The target is a MarR family transcriptional regulator from Streptomyces.

Target sequence: MAPSDDFTVNPALLAHQVDRLGQLLSSATAAAAARVGLTRAEADILRALLRAQDQRLRPTSLAATCGLSSGGTSNIIQRLARSGFVNREANTRDGRSNWVHLTPEGAELTRLVAETVTECHARLLARLPCGTAAHLLQALNTTLAHIDEAGEPTTAGRGN

Starting minibinder sequence: MSEEEEREELRRAFREAYRAVKRRGGSSLREILKEMVRRYGRRLRSFSGRNRDALEFLESLLR

A model of the two together, with the target as the first chain:
């Protein structure tokens, strides 16, 4: 089949549709977290820890991964620690030992959250015609590979 | 009771159920959920809104 030579994609429409799909998935994630007594942000932090090597991350990595401020991240970590779902390592003179990690109870709660989120997203995606989710994923992977690579930051001394 | 207080209750119920199951040599998530509902289901059914929905969802996983 000859390529479609007239296919001009409206960049604003594309961005809008991607954003709207993200909002729908985010709303489903928030609803799943609420079903197990967690806020969205608490669930995001716990899920990031569960996926991490040795189920631990530094607070700065959690903030970056979850798209949260450093203050908001610290507050959530303290609440989860008080609830017994994470532990913080004691501060040392070497700040590199400041880890947050899942407790056994936290890991089990997070697995429940992950199952719930997966079920919610699967039900949403089950509305799609056969093959649509796979094609979308492939297109997104290709897009991100080209866009992220082009925007990769340099290591040149950028001060500010 | 505020929603945050209800969430704290739900988290505590999960921790206590986890510890009880672990003391019996169990460790599965299903065992923990069953224990949580058994020990705290009546108290937790007084919750409202999203927290009540969360309890009902947890109970549904046990069927």
């Amino acid at each position: 089949m000859a390529p479609s030579d007239d296919f001009t994609v409206n960049p604003a429409l594309l961005a809008h549709q991607v954003d709207r799909l993200g909002q729908l998935l985010s709303s489903a994630t928030a609803a799943a977290a609420a079903r197990v007594g967690l806020t969205r942000a608490e669930a995001d932090i716990l899920r990031a820890l569960l996926r991490a090597q040795d189920q631990r991350l530094r607070p700065t990595s959690l903030a970056a991964t979850c798209g949260l401020s450093s203050g908001g991240t610290s507050n959530i970590i303290q609440r989860l620690a008080r609830s017994g779902f994470v532990n913080r390592e004691a501060n040392t003179r070497d700040g590199r030992s400041n880890w947050v990690h899942l407790t056994p109870e936290g890991a089990e709660l997070t697995r429940l959250v992950a199952e719930t989120v997966t079920e919610c997203h699967a039900r949403l995606l089950a509305r799609l015609p056969c093959g649509t989710a796979a094609h979308l994923l492939q297109a997104l992977n290709t897009t991100l590979a080209h866009i992220d690579e082009a925007g990769e930051p340099t290591t040149a001394g950028r001060g500010n | 009771m505020s929603e945050e207080e209800e969430r704290e209750e739900l988290r505590r119920a999960f921790r206590e159920a986890y510890r009880a199951v672990k003391r019996r040599g169990g460790s599965s998530l299903r065992e923990i959920l069953k224990e949580m509902v058994r020990r705290y289901g009546r108290r937790l059914r007084s919750f409202s809104g999203r927290n009540r929905d969360a309890l009902e969802f947890l109970e549904s996983l046990l069927r």

The structures and outcomes described here are computed by a model: plausible predictions, with no measurement behind them.

## Variant 1: position 56

Q: What does p.Glu56Arg do in the binder's third helix?

A: Predicted binding is essentially unchanged, so the starting design remains the template, the best design so far. Neither side chain keeps a contact with the target, which may be why the charge reversal matters so little. Binder Phe14 picks up a contact with target Leu112, to no evident benefit.

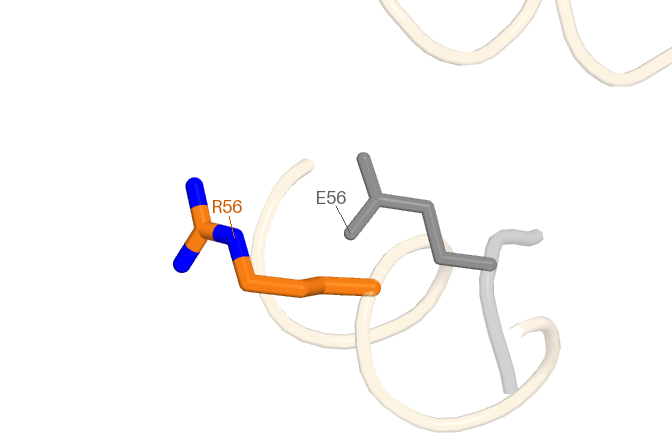
The p.Glu56Arg site, with the old side chain in gray and the new one in orange; target residues, blue in these close-ups, are too distant to appear. These views use one predicted model apiece and draw its polar contacts as dashes; some don't hold up in repeat predictions, and the text doesn't count them.

## Variant 2: position 18

Q: How does the larger ring of p.Tyr18Trp fare in helix 1?

A: Predicted affinity falls, and the template stays. Binder Tyr18 rests against target Pro104, Glu105 and Glu108. With tryptophan the model cannot place the binder reliably, so it is only an inference that the double ring fits this patch poorly.

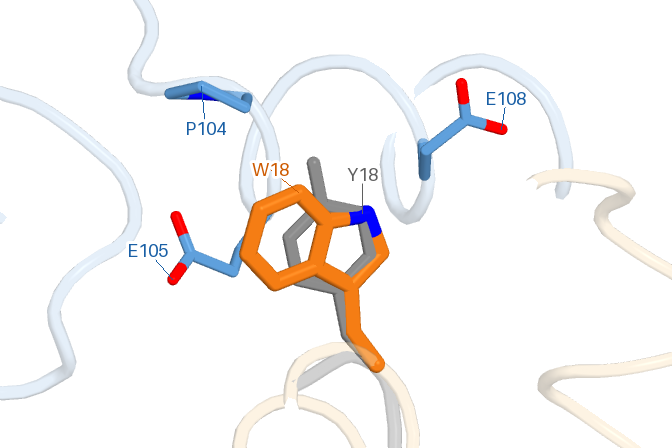
The p.Tyr18Trp change, overlaid on the earlier design's pose, beside target Pro104, Glu105 and Glu108.

## Variant 3: position 49

Q: What happens with p.Gly49Pro in helix 3?

A: Predicted affinity is much higher, and this becomes the template. Neither residue has a lasting target contact, but others shift. Binder Arg7, Arg11 and Phe14 gain packing against target Thr39, Gly37 and Leu112 respectively, while Arg11 loses its salt bridge to target Glu42. Proline restricts the backbone far more than glycine, so it may hold the helix in a favorable position.

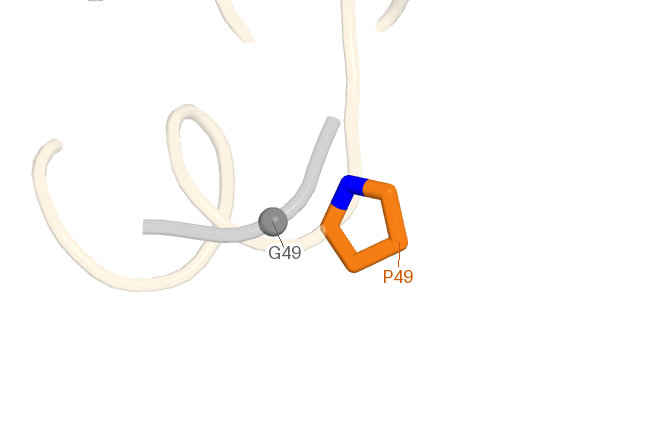
The p.Gly49Pro site, with no target residue near enough to show.

## Variant 4: position 29

Q: What is the effect of p.Leu29Phe in helix 2?

A: Predicted binding is sharply reduced, so leucine stays. Binder Leu29 lies against target Arg111 and Leu112. The phenylalanine variant has no dependable pose, leaving no contacts from which to explain the loss.

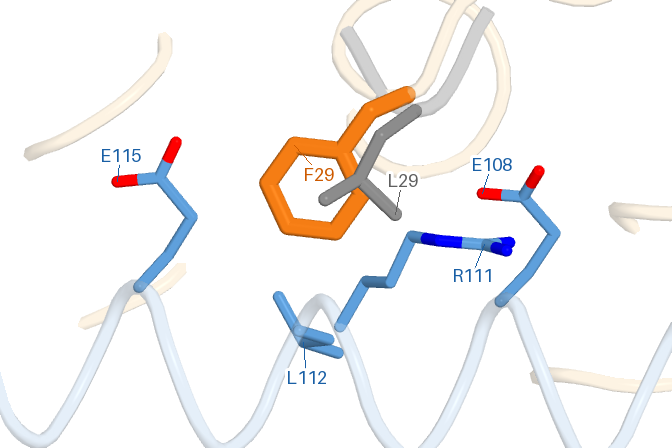
The p.Leu29Phe change among target Glu108, Arg111, Leu112 and Glu115.

## Variant 5: position 54

Q: How does p.Ala54Glu, a new charge on helix 3, play out?

A: Predicted affinity is lower, and the change is dropped. Binder Ala54 packs against target Arg35; glutamate keeps that contact and adds a salt bridge. Binder Arg11 and Arg15 also form salt bridges, to target Glu42 and Glu105. However, binder Arg15 leaves target Ser83, and binder Leu58 leaves target Leu112. The longer side chain may disturb the fit more than the charge pairs can repay.

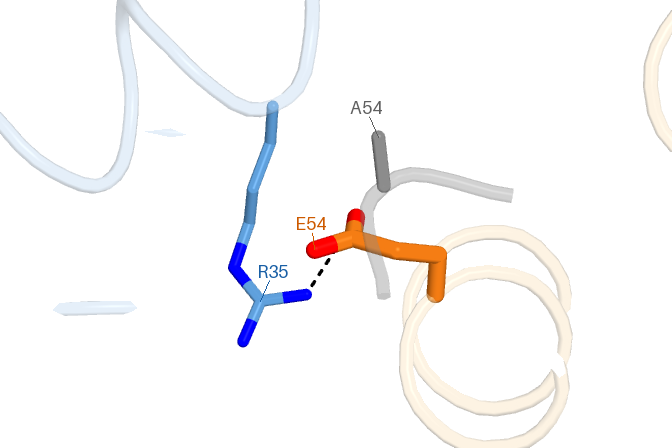
The p.Ala54Glu change next to target Arg35.

## Variant 6: position 7

Q: What follows from p.Arg7Val, early in helix 1?

A: Predicted affinity falls steeply, and the template keeps arginine. Binder Arg7 lies along the target loop formed by Gly37, Leu38 and Thr39. Short, branched valine probably cannot cover that stretch, although the variant's pose is too uncertain to confirm this.

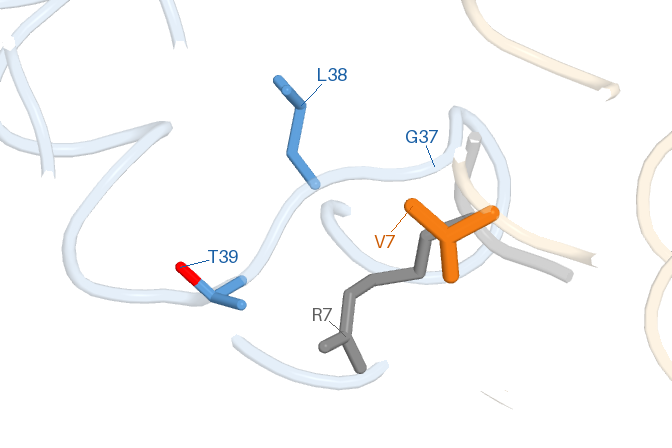
The p.Arg7Val change beside target Gly37, Leu38 and Thr39.

## Variant 7: position 11

Q: One helical turn along, what does p.Arg11Gln do?

A: It reduces predicted binding and is not kept. Like arginine, the binder's glutamine hydrogen-bonds to target Ser83 and the backbone of Gly37, and packs against Gly37 and Phe85. The contacts therefore do not explain the loss. Arginine's positive charge near target Glu42 may help even without a steady salt bridge.

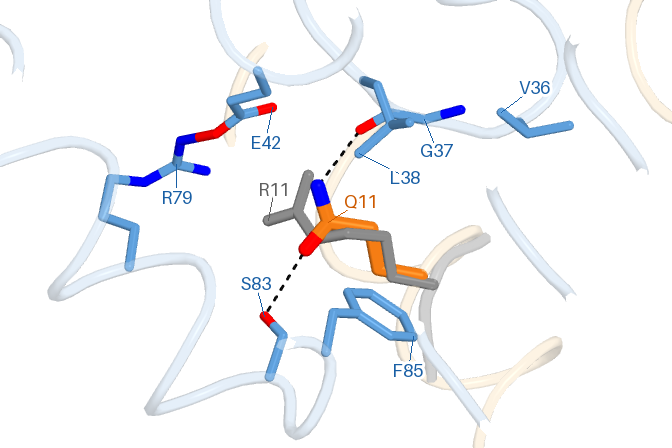
The p.Arg11Gln change with nearby target residues, including Gly37, Glu42, Ser83 and Phe85.

## Variant 8: position 18

Q: How does a small polar residue, p.Tyr18Asn, compare with the template?

A: Predicted affinity is far lower, so tyrosine remains. No reliable pose emerges, but asparagine would offer much less surface to target Pro104, Glu105 and Glu108. Together with the tryptophan result, this suggests that the patch suits a ring of about tyrosine's size.

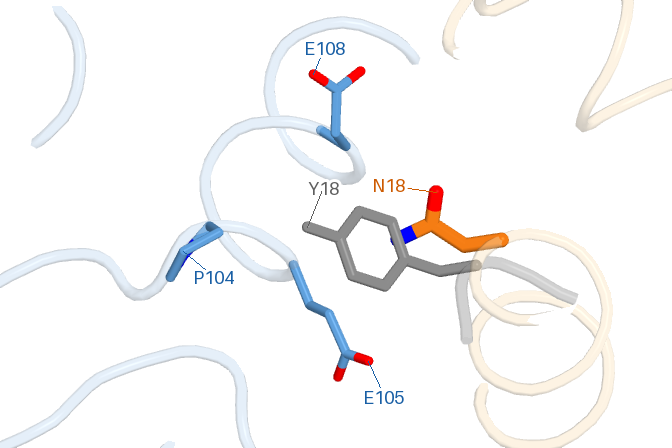
The p.Tyr18Asn change facing target Pro104, Glu105 and Glu108.

## Variant 9: position 56

Q: What comes of shortening an acidic side chain with p.Glu56Asp?

A: Predicted binding improves, making this the new template. Aspartate has the same charge as glutamate, and neither has a steady contact with the target. The interface offers no explanation; an effect within the binder's own helix is possible.

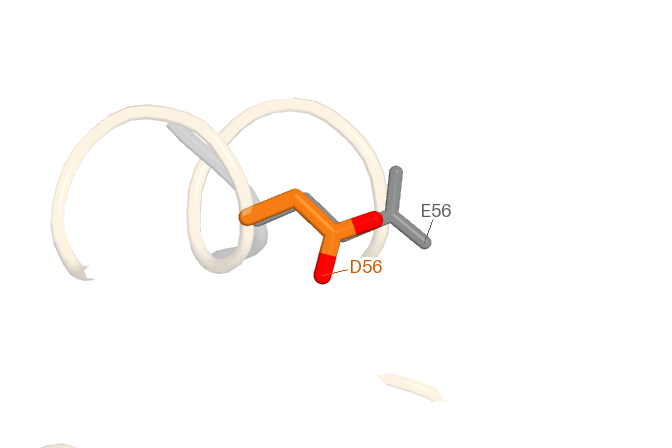
The p.Glu56Asp site, with no target residue close enough to draw.

## Variant 10: position 15

Q: What does p.Arg15Ser do in helix 1?

A: Predicted affinity rises, and serine is carried forward. Binder Arg15 packs against target Ser83 and Phe85, whereas Ser15 gives up both and hydrogen-bonds to target Glu105. A short hydroxyl side chain can donate to a carboxylate with little flexibility to lose, which may make this a good trade.

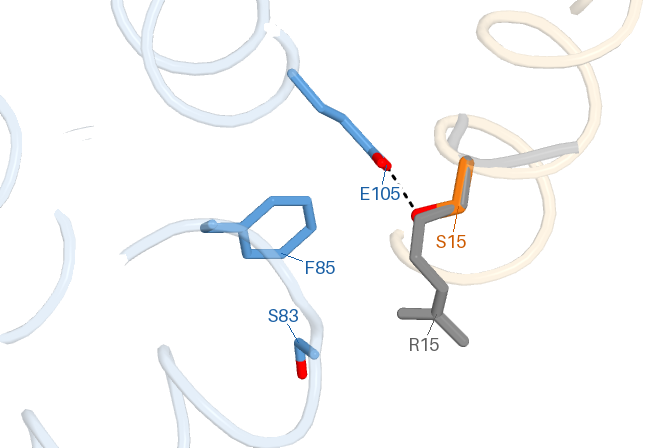
The p.Arg15Ser change with target Ser83, Phe85 and Glu105.

## Variant 11: position 54

Q: How does the neutral amide of p.Ala54Gln fare?

A: Predicted binding is reduced, and alanine stays. Glutamine replaces alanine's packing against target Arg35 with a hydrogen bond to that residue's backbone. As with glutamate, binder Leu58 loses target Leu112, which points to size rather than charge as the likely problem.

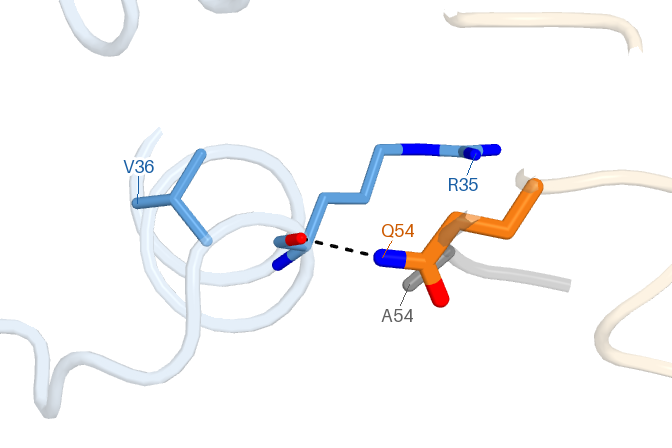
The p.Ala54Gln change near target Arg35 and Val36.

## Variant 12: position 29

Q: What happens in helix 2 with p.Leu29Tyr?

A: Predicted affinity is higher, and the template takes on tyrosine. Tyr29 retains leucine's contacts with target Arg111, Leu112 and Glu115, adds packing against target Glu108, and hydrogen-bonds to Glu108 through its own backbone. Binder Leu61 also gains target Glu115.

Given the phenylalanine result, a ring alone seems insufficient. Tyrosine's hydroxyl may suit the charged surroundings of Leu112, though the two rings were tried on different templates.

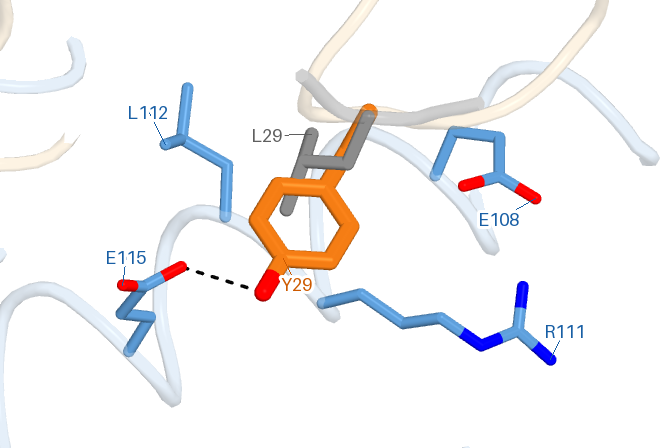
The p.Leu29Tyr change among target Glu108, Arg111, Leu112 and Glu115.

## Variant 13: position 59

Q: What is the result of p.Glu59Leu in helix 3?

A: Predicted affinity falls, so glutamate is retained. Neither residue steadily touches the target, although binder Arg7 loses target Thr39. The cause is unclear, but leucine here adds hydrophobic surface with no partner on the target.

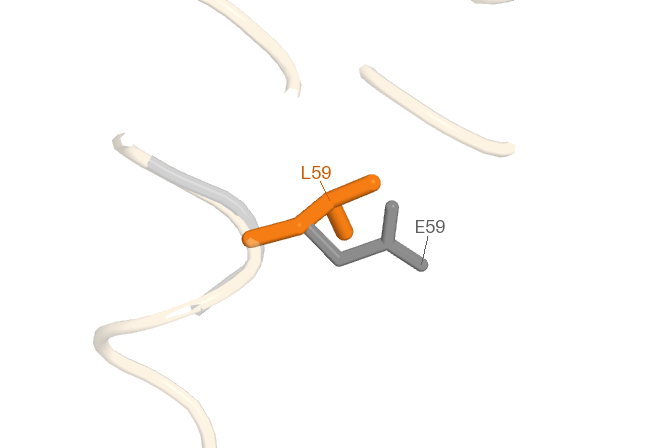
The p.Glu59Leu site, with no target residue in drawing range.

## Variant 14: position 60

Q: Next door, what does p.Ser60Asp do?

A: Predicted binding stays about the same, and the template keeps serine. The hydrogen bond from binder Ser60 to target Arg123 becomes a salt bridge, while binder Leu58 loses target Leu112. These effects may cancel, or water may screen the charge pair enough to leave it little advantage.

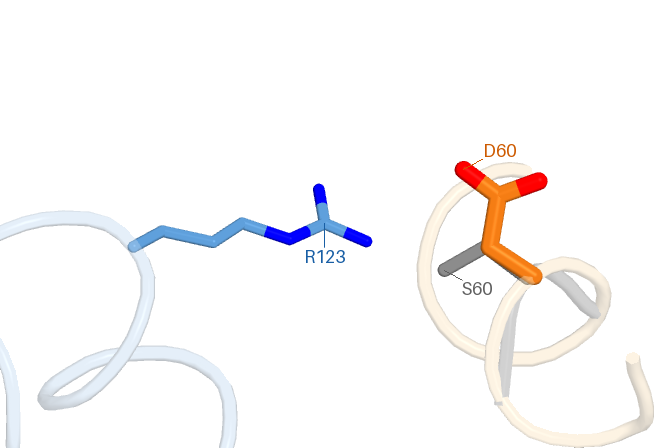
The p.Ser60Asp change beside target Arg123.

## Variant 15: position 54

Q: How does a compact hydrophobic residue, p.Ala54Val, perform?

A: Predicted affinity is much lower, and alanine stays. Valine still packs against target Arg35, but binder Leu58 loses target Leu112 and binder Arg7 loses target Thr39. Acidic, neutral polar and nonpolar replacements all do worse here, suggesting little room beyond a methyl group. Valine's branching, close to the backbone and awkward in a helix, may add to the cost.

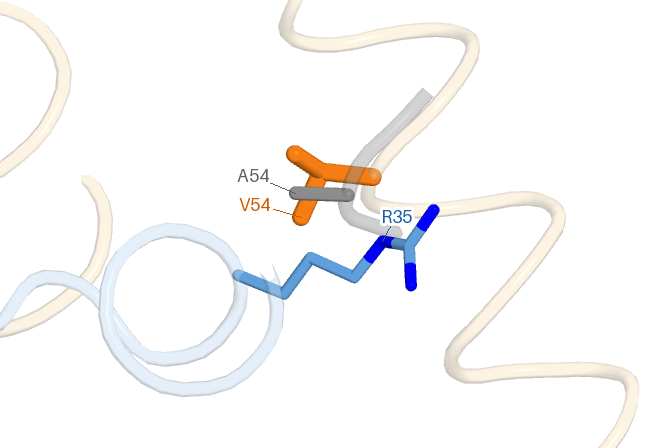
The p.Ala54Val change against target Arg35.

## Variant 16: position 61

Q: What does p.Leu61His do near the end of helix 3?

A: Predicted binding is reduced, so the template is unaltered. Binder Leu61 packs against target Glu115 and Glu119, while histidine keeps only Glu119. Binder Leu58 also trades target Leu112 for Val36. Leucine probably fits the nonpolar stems of these glutamates better than a flat, polar ring does.

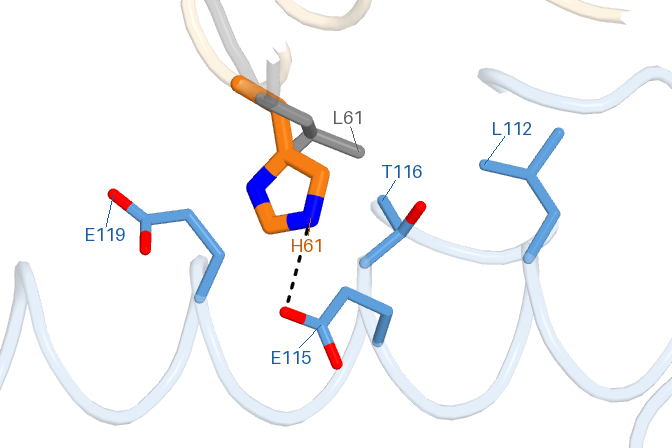
The p.Leu61His change with target Leu112, Glu115, Thr116 and Glu119.

## Variant 17: position 30

Q: What is the effect of p.Arg30His in helix 2?

A: Predicted affinity is roughly level, and arginine stays. Binder Arg30 only grazes target Glu115, and histidine makes no lasting contact. So marginal a contact apparently contributes little.

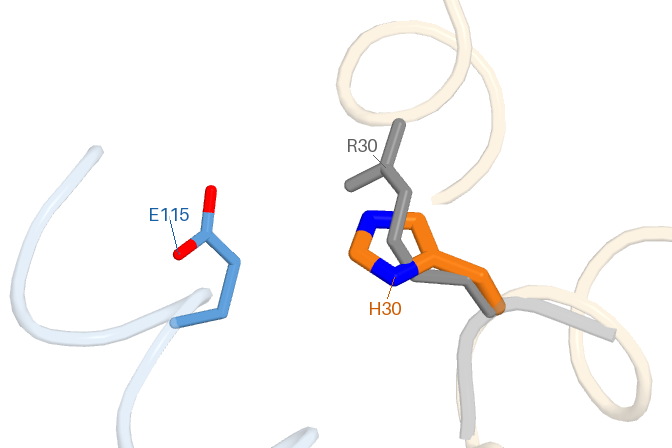
The p.Arg30His change near target Glu115.

## Variant 18: position 28

Q: How does p.Ser28Glu fare in the loop before helix 2?

A: Predicted affinity drops sharply, and the change is discarded. Both residues just brush target Glu108, but glutamate brings a like charge near it, and binder Tyr29 loses its packing there. Gains by binder Arg11, Phe14 and Tyr18, with target Glu42, Phe85 and Glu108 respectively, do not compensate. Repulsion is a plausible cause, as is a disturbed loop.

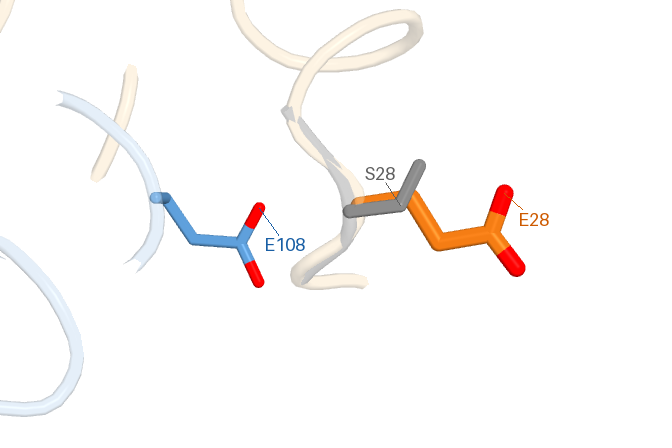
The p.Ser28Glu change beside target Glu108.

## The resulting design

The best design overall is variant 12, carrying p.Arg15Ser/p.Leu29Tyr/p.Gly49Pro/p.Glu56Asp. Its predicted affinity is much higher than the starting design's, and its interface is modelled with confidence.

Final sequence: MSEEEEREELRRAFSEAYRAVKRRGGSSYREILKEMVRRYGRRLRSFSPRNRDALDFLESLLR

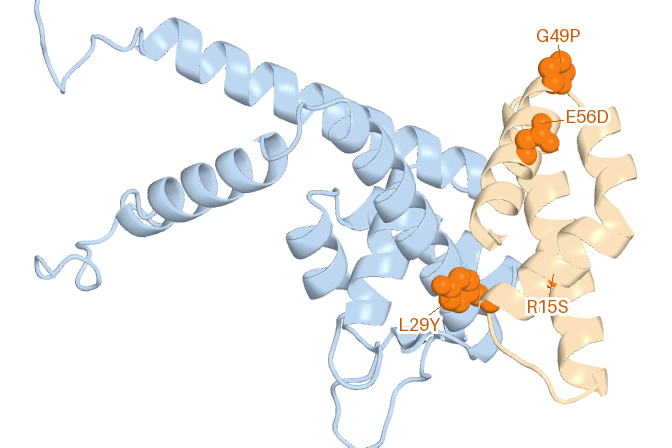
The final complex, with the target in pale blue, the binder in pale orange and the side chains that differ from the start as orange spheres.

## What this target wants

On helix 1, the predictions favor long, basic Arg7 and Arg11 along the target's Gly37 loop, a small hydrogen-bond donor at 15 for target Glu105, and tyrosine at 18 against target Pro104 and Glu105.

Target Leu112 gathers binder Phe14, Tyr29 and Leu58, with tyrosine the preferred residue tried at 29. On helix 3, small Ala54 suits target Arg35, Leu61 suits target Glu115 and Glu119, and either serine or aspartate at 60 serves target Arg123. Binder Phe57 spans the target surface from Arg35 to Arg123, though, like Phe14 and Leu58, it was never varied. Away from the contacts, the predictions favor Pro49 and Asp56.

They disfavor larger residues at 54, valine at 7, glutamine at 11, tryptophan or asparagine at 18, phenylalanine at 29, glutamate at 28, leucine at 59 and histidine at 61. An added salt bridge does not by itself raise predicted affinity here; preserving the fit appears to matter more.